# Side-chain changes in an antibody Fv against ribonuclease VapC

The target is ribonuclease VapC: MKVLDANFLIDYLNGEPAVERYYEANDGDREVWIAPAPAYAEALVGVGNLPDASVDDAIGALAWTEVYAVDEAVSEEAGYVADEVGAEGPFLDGVDATVAAVGRELDSPVVSADGDLTHDETRKVVEVENYRSPDPKR

The starting Fv, with VH and VL each numbered sequentially: VH: QVQLQESGAGLVKPSETLSLTCGVAGGAMVIYYWSWIRQPPGKGLEWIGEISASGSTNYNPSLKSRVTISVDTSKSQFSLKLSSVTAADTAVYYCARGSFGVPFPKNFAYWGQGTLVTVSS VL: DIQMTQSPSILSASVGDRVTITCRASQSISSWLAWYQQKPGKAPTLVIYDSSKLQSGVPSRFSGTESGTEFTLTISSLQPDDFATYYCQQGYSTPWTFGQGTKLEIK

In silico complex, binder last:
Amino acid sequence: MKVLDANFLIDYLNGEPAVERYYEANDGDREVWIAPAPAYAEALVGVGNLPDASVDDAIGALAWTEVYAVDEAVSEEAGYVADEVGAEGPFLDGVDATVAAVGRELDSPVVSADGDLTHDETRKVVEVENYRSPDPKR
Amino acid sequence: QVQLQESGAGLVKPSETLSLTCGVAGGAMVIYYWSWIRQPPGKGLEWIGEISASGSTNYNPSLKSRVTISVDTSKSQFSLKLSSVTAADTAVYYCARGSFGVPFPKNFAYWGQGTLVTVSS
Amino acid sequence: DIQMTQSPSILSASVGDRVTITCRASQSISSWLAWYQQKPGKAPTLVIYDSSKLQSGVPSRFSGTESGTEFTLTISSLQPDDFATYYCQQGYSTPWTFGQGTKLEIK
């Protein structure tokens, strides 16, 4: 099970080769791909803001992901994750903190190339794999 | 590397249904769109349609009434049915992997070797 | 449907020549144009995508440019392996459409 951030979803929609390499390297057709609802929304909003893009097409293209609803427990966990990371590390924004909280709840890696999510202090509280790195687990 | 291979009958009678299967090996299937493209002998290329692993389809409007594309991810296969064929449907039929993501920008980096289907009595 | 018109239909050239093939779209397609090479009895192979980006493994003598709705494939120094038929293809909207082809022949 892998938990996707908004930039991974955006990079997928844009045909970014790093996404393809990561997917193929991780037995992607047999993997479960979780898209936290805030990350999913951010990616679709990005499409909606483009003059030549269709949100309906993006929804169809992302049908291989499982959208994960954010309840009260996950929302509270996002606050705890941000507090733990922010002691010595970056201040996670609401979407990043929520993505990390879903990763921690599901005991599953967060897939991200974001500087804040891939930060060493964030990696102390949730497993992170950088899909743009030659060694994703570093 | 992903490899595609077309299979099916090479001879089809007029008014019958052309049926082809594309086997997909050596790569992921789920994140891509999968296309059928044809080329009449000595002529150019015509895109027939595409399917995603979830079963979402887009068909060329010129063929839409006669085309069905289906997918079976458990067998790593997708298929083409073209009904009510005539001599004008004689062509080399290719399967191809479309670029991943949304349909823009669409290009085809991986093709099967093609199979000739002749429509004749 | 977006029509793609190639010129010339047939181009005769010698090894070492610089050659250009032109493709015109019937409307704006952004930069979303691909070029394919096809040899007799073989499937097409992708050469250029996004109007100017080389596919992996394609020699640097191939290049693509665009101006408005006009797109150009250039081979800077023609090699024996380059004699083939070339197709452009728009990836902007369905149906995905191809140019009619340009046959590049040895002079």

Every structure and every statement about binding here comes from prediction, not measurement.

## Round 1: VH position 31

The first mutation is I to N at position 31 of VH, in CDR-H1. Next to the parent sequence, meaning the best design so far, this variant is predicted to bind far worse.

VH I31 rests against target Y12, Y23 and W64, and its backbone hydrogen-bonds to Y12. The variant cannot be placed reliably, so its contacts are unknown, but a polar amide probably suits this aromatic patch poorly. Isoleucine stays.

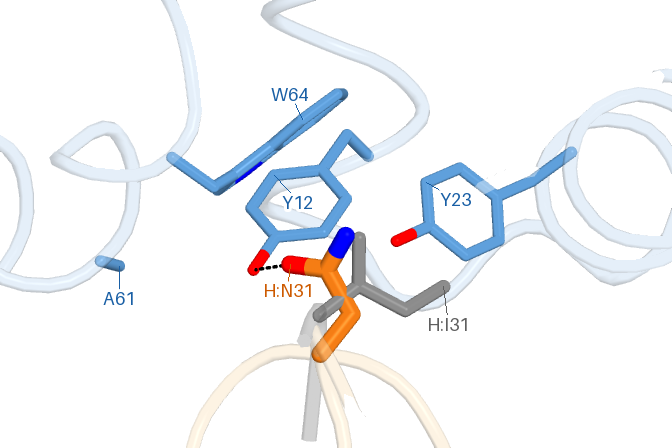
I to N at VH position 31 with target Y12, Y23 and W64; close-ups show the old side chain in gray, the new in orange and target residues in blue. In every panel, a dashed line is a polar contact in that particular model; the text follows the consensus of the predictions, so the two can differ.

## Round 2: VH position 100

For F to L at position 100 of VH, in CDR-H3, the predicted affinity declines sharply.

The VH F100 ring lies across target Y12, G15, E16, V19 and E20. No dependable binding pose emerges with leucine. Both residues are hydrophobic, which suggests that the broad, flat shape of the ring matters. Phenylalanine stays.

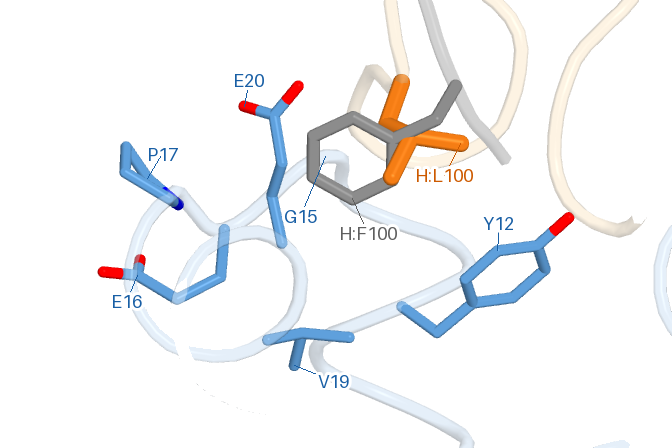
F to L at VH position 100, overlaid on the parent's pose, with target Y12, G15, E16, V19 and E20.

## Round 3: VH position 101

According to the structural model, G to E at position 101 of VH, in CDR-H3, decreases binding.

VH G101 only grazes target Y12, L13 and A61. Glutamate meets target N14 and G15, while VH F100 loses target E16. New contact need not help: the loop may depend on glycine's small size or flexibility. The mutation is dropped.

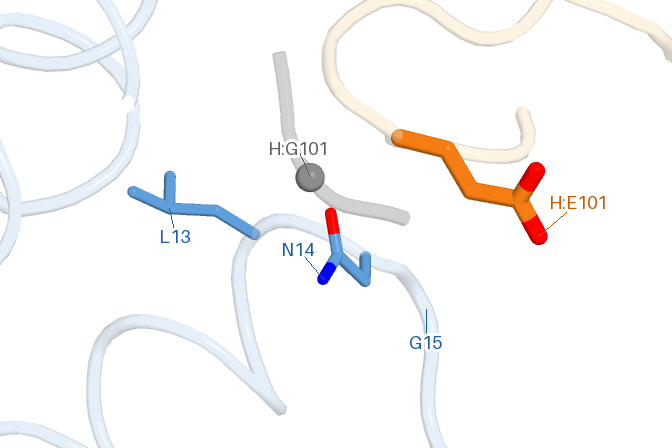
G to E at VH position 101, with the parent overlaid on the new pose, beside target L13, N14 and G15.

## Round 4: VH position 52

With S to Q at position 52 of VH, in CDR-H2, affinity is expected to increase.

Serine makes no consistent contact. The longer glutamine reaches the backbone of target A61 and forms a hydrogen bond, a plausible source of the gain. VH Q52 enters the parent sequence.

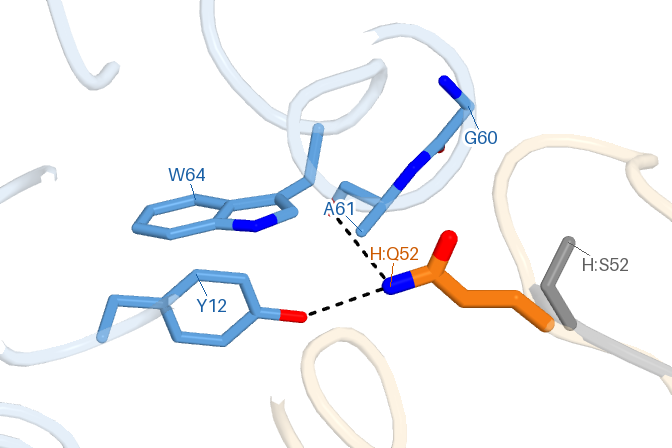
S to Q at VH position 52, with target Y12, G60, A61 and W64.

## Round 5: VH position 31

The variant with I to W at position 31 of VH greatly underperforms the parent sequence in predicted binding.

Tryptophan keeps isoleucine's partners and adds target F8 and V19. However, VH A28 loses its hydrogen bond to target E24, and VH V102 loses target A58. The bulky ring may push the surrounding loops out of place. Isoleucine is retained.

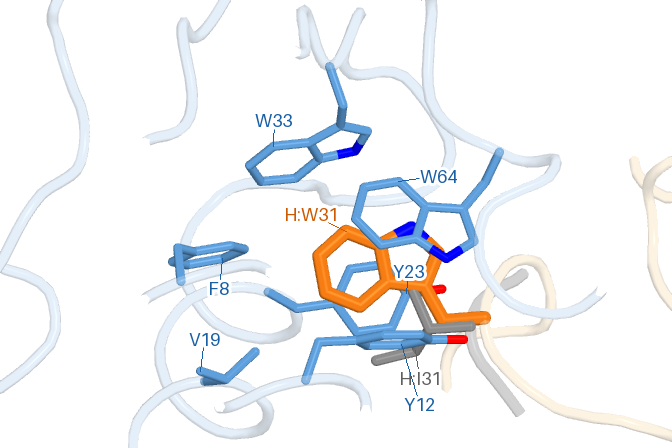
I to W at VH position 31, among target F8, Y12, V19, Y23 and W64.

## Round 6: VH position 100

In modelled binding, the variant with F to Y at position 100 of VH is essentially unchanged.

Either ring covers target Y12, G15 and E20, supporting the idea that aromatic shape matters. Tyrosine adds hydrogen bonds to the backbone of target E16 and E20, perhaps offset by VH Q52 losing target A61 and VH V102 losing target A58. The parent keeps phenylalanine.

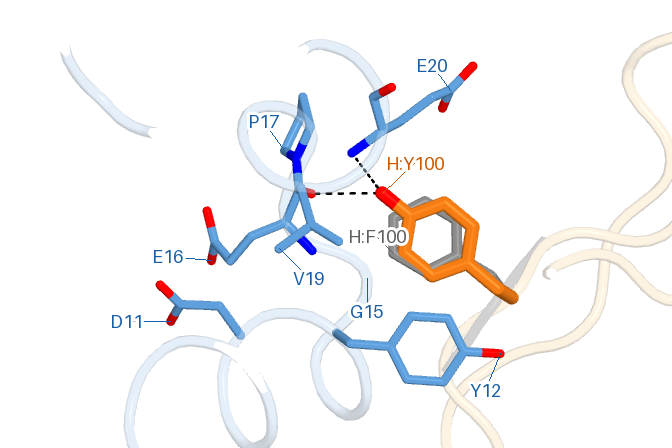
F to Y at VH position 100, with target Y12, G15, E16 and E20.

## Round 7: VH position 30

Next to the parent sequence, the variant with V to K at position 30 of VH, in CDR-H1, is predicted to bind better.

Valine touches target D29 and W64, and its backbone hydrogen-bonds to D29. Lysine gives up W64 but keeps the D29 interactions and adds a hydrogen bond to that residue's backbone. Its positive charge may also suit the acidic surroundings, although no salt bridge appears. VH K30 is carried forward.

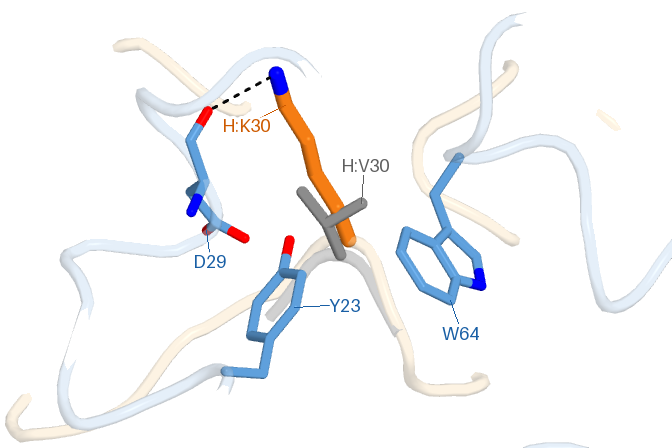
V to K at VH position 30, near target Y23, D29 and W64.

## Round 8: VH position 103

For P to L at position 103 of VH, in CDR-H3, the computed affinity improves greatly.

Proline only brushes target L13 and A53. Leucine contacts target L13, N14 and L50 and forms a backbone-to-backbone hydrogen bond with L13. Neighbouring VH F104 also settles against target N14 and G15. Proline is rigid and lacks a backbone NH, so removing it may let the loop engage more closely. VH L103 joins the parent sequence.

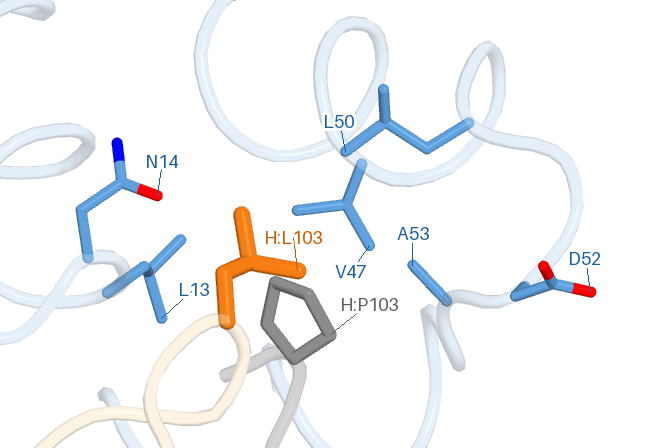
P to L at VH position 103, with target L13, N14, L50 and A53.

## Round 9: VH position 101

According to the structural model, G to N at position 101 of VH decreases binding substantially.

Glycine's faint contacts with target Y12, L13 and G15 give way to asparagine resting on G15. Next door, VH V102 shifts from target D57 and A58 to Y12 and A61. As with glutamate, adding a side chain seems to disturb the loop. Glycine stays.

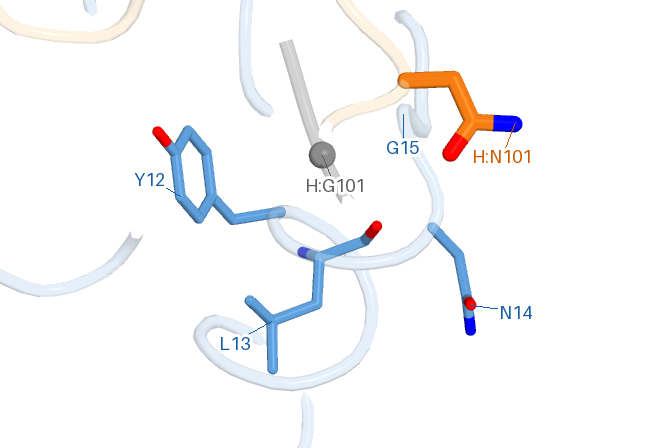
G to N at VH position 101, beside target Y12, L13, N14 and G15.

## Round 10: VH position 32

With Y to D at position 32 of VH, in CDR-H1, affinity is expected to fall steeply.

Tyrosine hydrogen-bonds to target E20 and E24 and leans on E20. Aspartate loses those bonds and brings a negative charge close to both carboxylates, probably causing repulsion. The parent is unchanged.

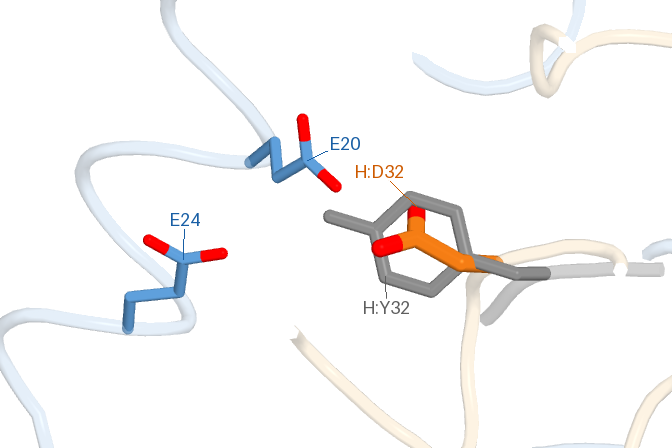
Y to D at VH position 32, with target E20 and E24.

## Round 11: VH position 32

The variant with Y to A at position 32 of VH falls far short of the parent sequence in predicted binding.

Alanine holds neither target E20 nor E24. Since it carries no charge, losing tyrosine's ring and hydrogen bonds appears costly even without repulsion. Tyrosine is retained.

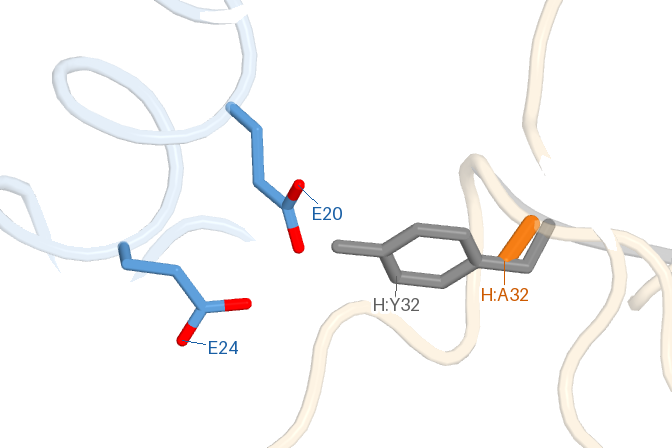
Y to A at VH position 32, with target E20 and E24.

## Round 12: VH position 97

In modelled binding, the variant with R to S at position 97 of VH, in CDR-H3, is severely impaired.

Arginine forms a salt bridge with target E20, whereas short, neutral serine finds no lasting partner. VH Y110 picks up a hydrogen bond to that glutamate, apparently a poor substitute for the charge pair. Arginine stays.

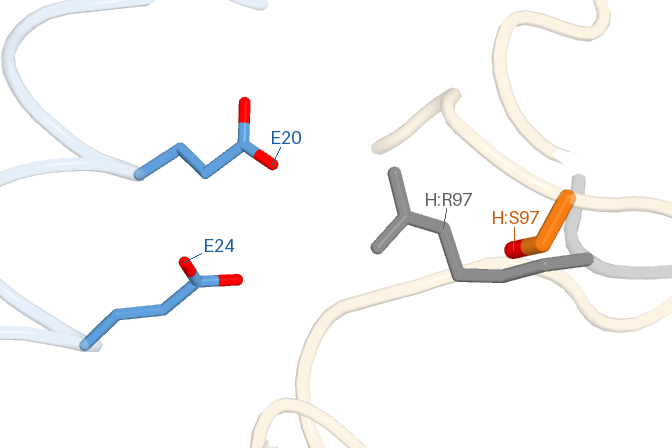
R to S at VH position 97, near target E20 and E24.

## Round 13: VH position 28

Next to the parent sequence, the variant with A to Y at position 28 of VH, in CDR-H1, is predicted to bind about equally well.

Alanine touches target Y23 and bonds to E24 through its backbone. Tyrosine loses that bond but spreads over target Y23, E24 and D27 through R30, hydrogen-bonding to R30 and the D27 backbone. The contacts do not explain why this brings no gain. The parent keeps alanine.

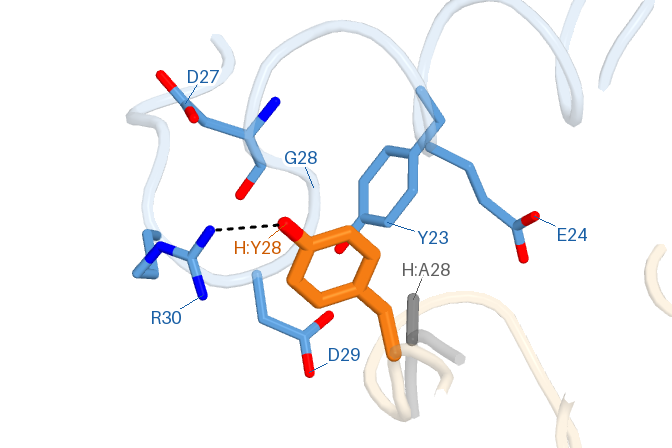
A to Y at VH position 28, with target Y23, E24, D27 and R30.

## Round 14: VH position 102

For V to F at position 102 of VH, in CDR-H3, the predicted affinity declines.

Both residues bond to the backbone of target L13 and touch D57 and A58. Phenylalanine trades packing against target L13 for A53 and S54, and VH Q52 loses its hydrogen bond to the target G60 backbone, its partner in the current parent. The new contacts seemingly fail to repay these losses. Valine stays.

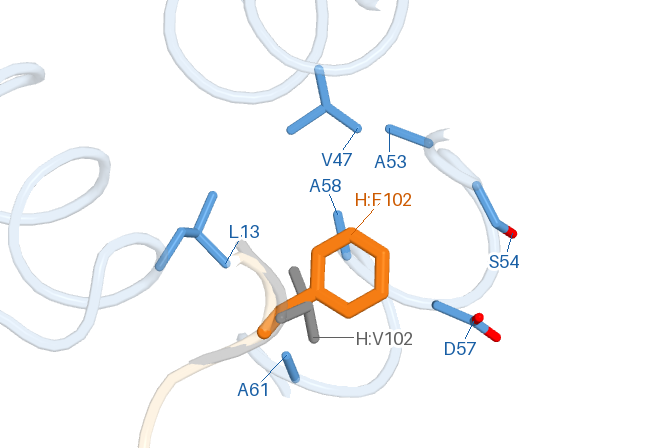
V to F at VH position 102, among target L13, A53, S54, D57 and A58.

## Round 15: VH position 103

According to the structural model, L to N at position 103 of VH leaves binding about the same.

Asparagine keeps the backbone bond to target L13 and the contact with L50, and hydrogen-bonds to N14 in place of leucine's other packing. VL Y92 also gains a hydrogen bond to target D52. That such different side chains perform alike suggests the gain over proline owes much to the backbone. Leucine is retained.

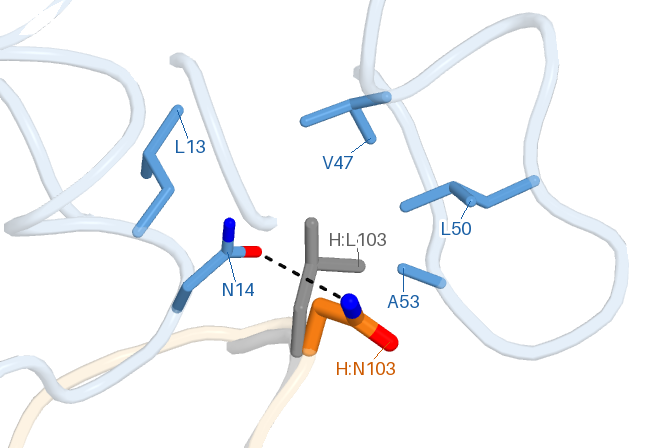
L to N at VH position 103, with target L13, N14 and L50.

## Round 16: VH position 31

With I to V at position 31 of VH, affinity is expected to drop sharply.

Valine keeps the backbone bond to target Y12 and still touches Y12, Y23 and W64, so its own contacts do not explain the drop. Taken with asparagine and tryptophan, it suggests that this site needs a hydrophobic side chain of closely matched size. Isoleucine stays.

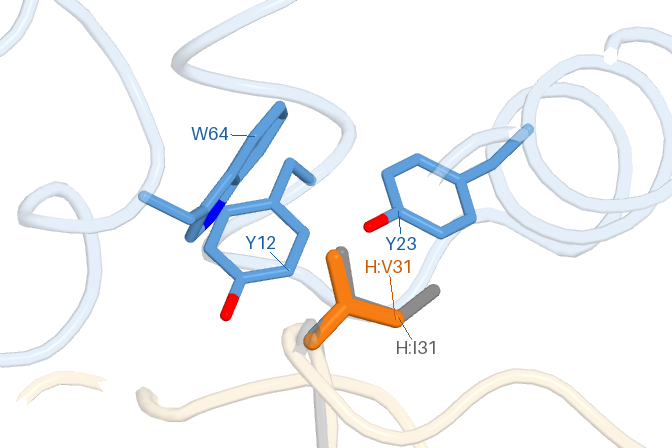
I to V at VH position 31, with target Y12, Y23 and W64.

## Round 17: VH position 102

The variant with V to Y at position 102 of VH roughly matches the parent sequence in predicted binding.

Like phenylalanine, tyrosine keeps the backbone bond and exchanges packing against target L13 for A53 and S54. It also hydrogen-bonds to the target S54 backbone, which may be why it breaks even where phenylalanine does not. The parent keeps valine.

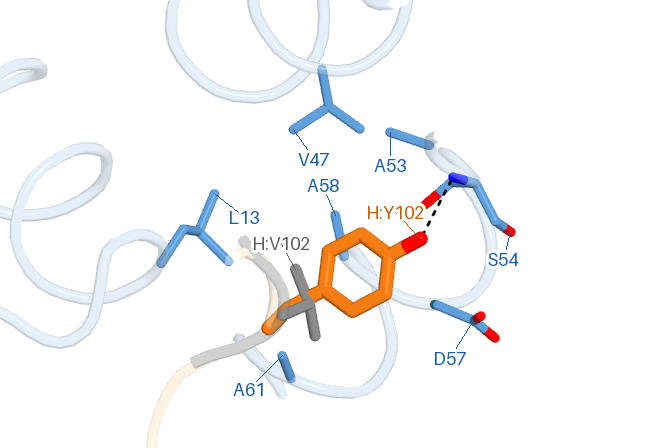
V to Y at VH position 102, among target L13, A53, S54, D57 and A58.

## What the target wants from a binder

The best design carries three VH mutations: V to K at position 30, S to Q at position 52 and P to L at position 103. It is predicted to bind far better than the start, with a confidently modelled interface.

Its sequence is: VH: QVQLQESGAGLVKPSETLSLTCGVAGGAMKIYYWSWIRQPPGKGLEWIGEIQASGSTNYNPSLKSRVTISVDTSKSQFSLKLSSVTAADTAVYYCARGSFGVLFPKNFAYWGQGTLVTVSS VL: DIQMTQSPSILSASVGDRVTITCRASQSISSWLAWYQQKPGKAPTLVIYDSSKLQSGVPSRFSGTESGTEFTLTISSLQPDDFATYYCQQGYSTPWTFGQGTKLEIK

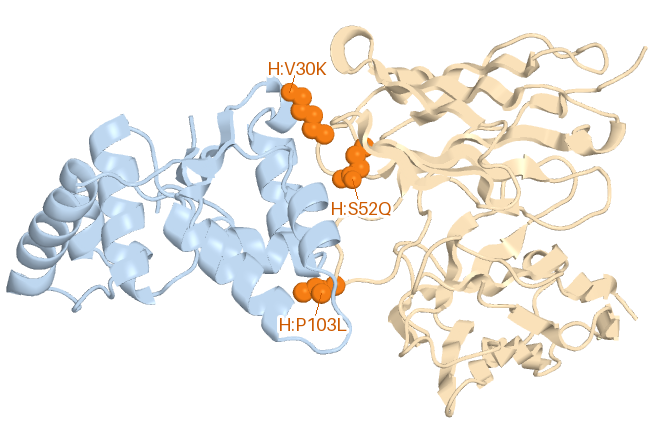
The whole final complex, with the target in pale blue, the binder in pale orange and side chains that differ from the start as orange spheres.

The predictions favor an interface carried by CDR-H1 and CDR-H3. VH I31 fits the aromatic patch of target Y12, Y23 and W64. VH Y32 hydrogen-bonds to target E20 and E24, while VH R97 pairs its charge with target E20. An aromatic ring at VH position 100, either F or Y, covers target Y12, G15 and E20.

Around this core, they favor lysine at VH position 30 beside target D29, and glutamine at VH position 52 within reach of the target backbone at G60 or A61. At VH position 103, either L or N allows backbone pairing with target L13. VH position 102 accepts V or Y, and VH position 28 accepts A or Y.

Within VH, the predictions argue against resizing I31 or making it polar, removing the ring at 100, replacing G101 with E or N, and placing phenylalanine at 102 or proline at 103. They also disfavor shortening VH Y32 or R97, or setting a negative charge against target E20 and E24.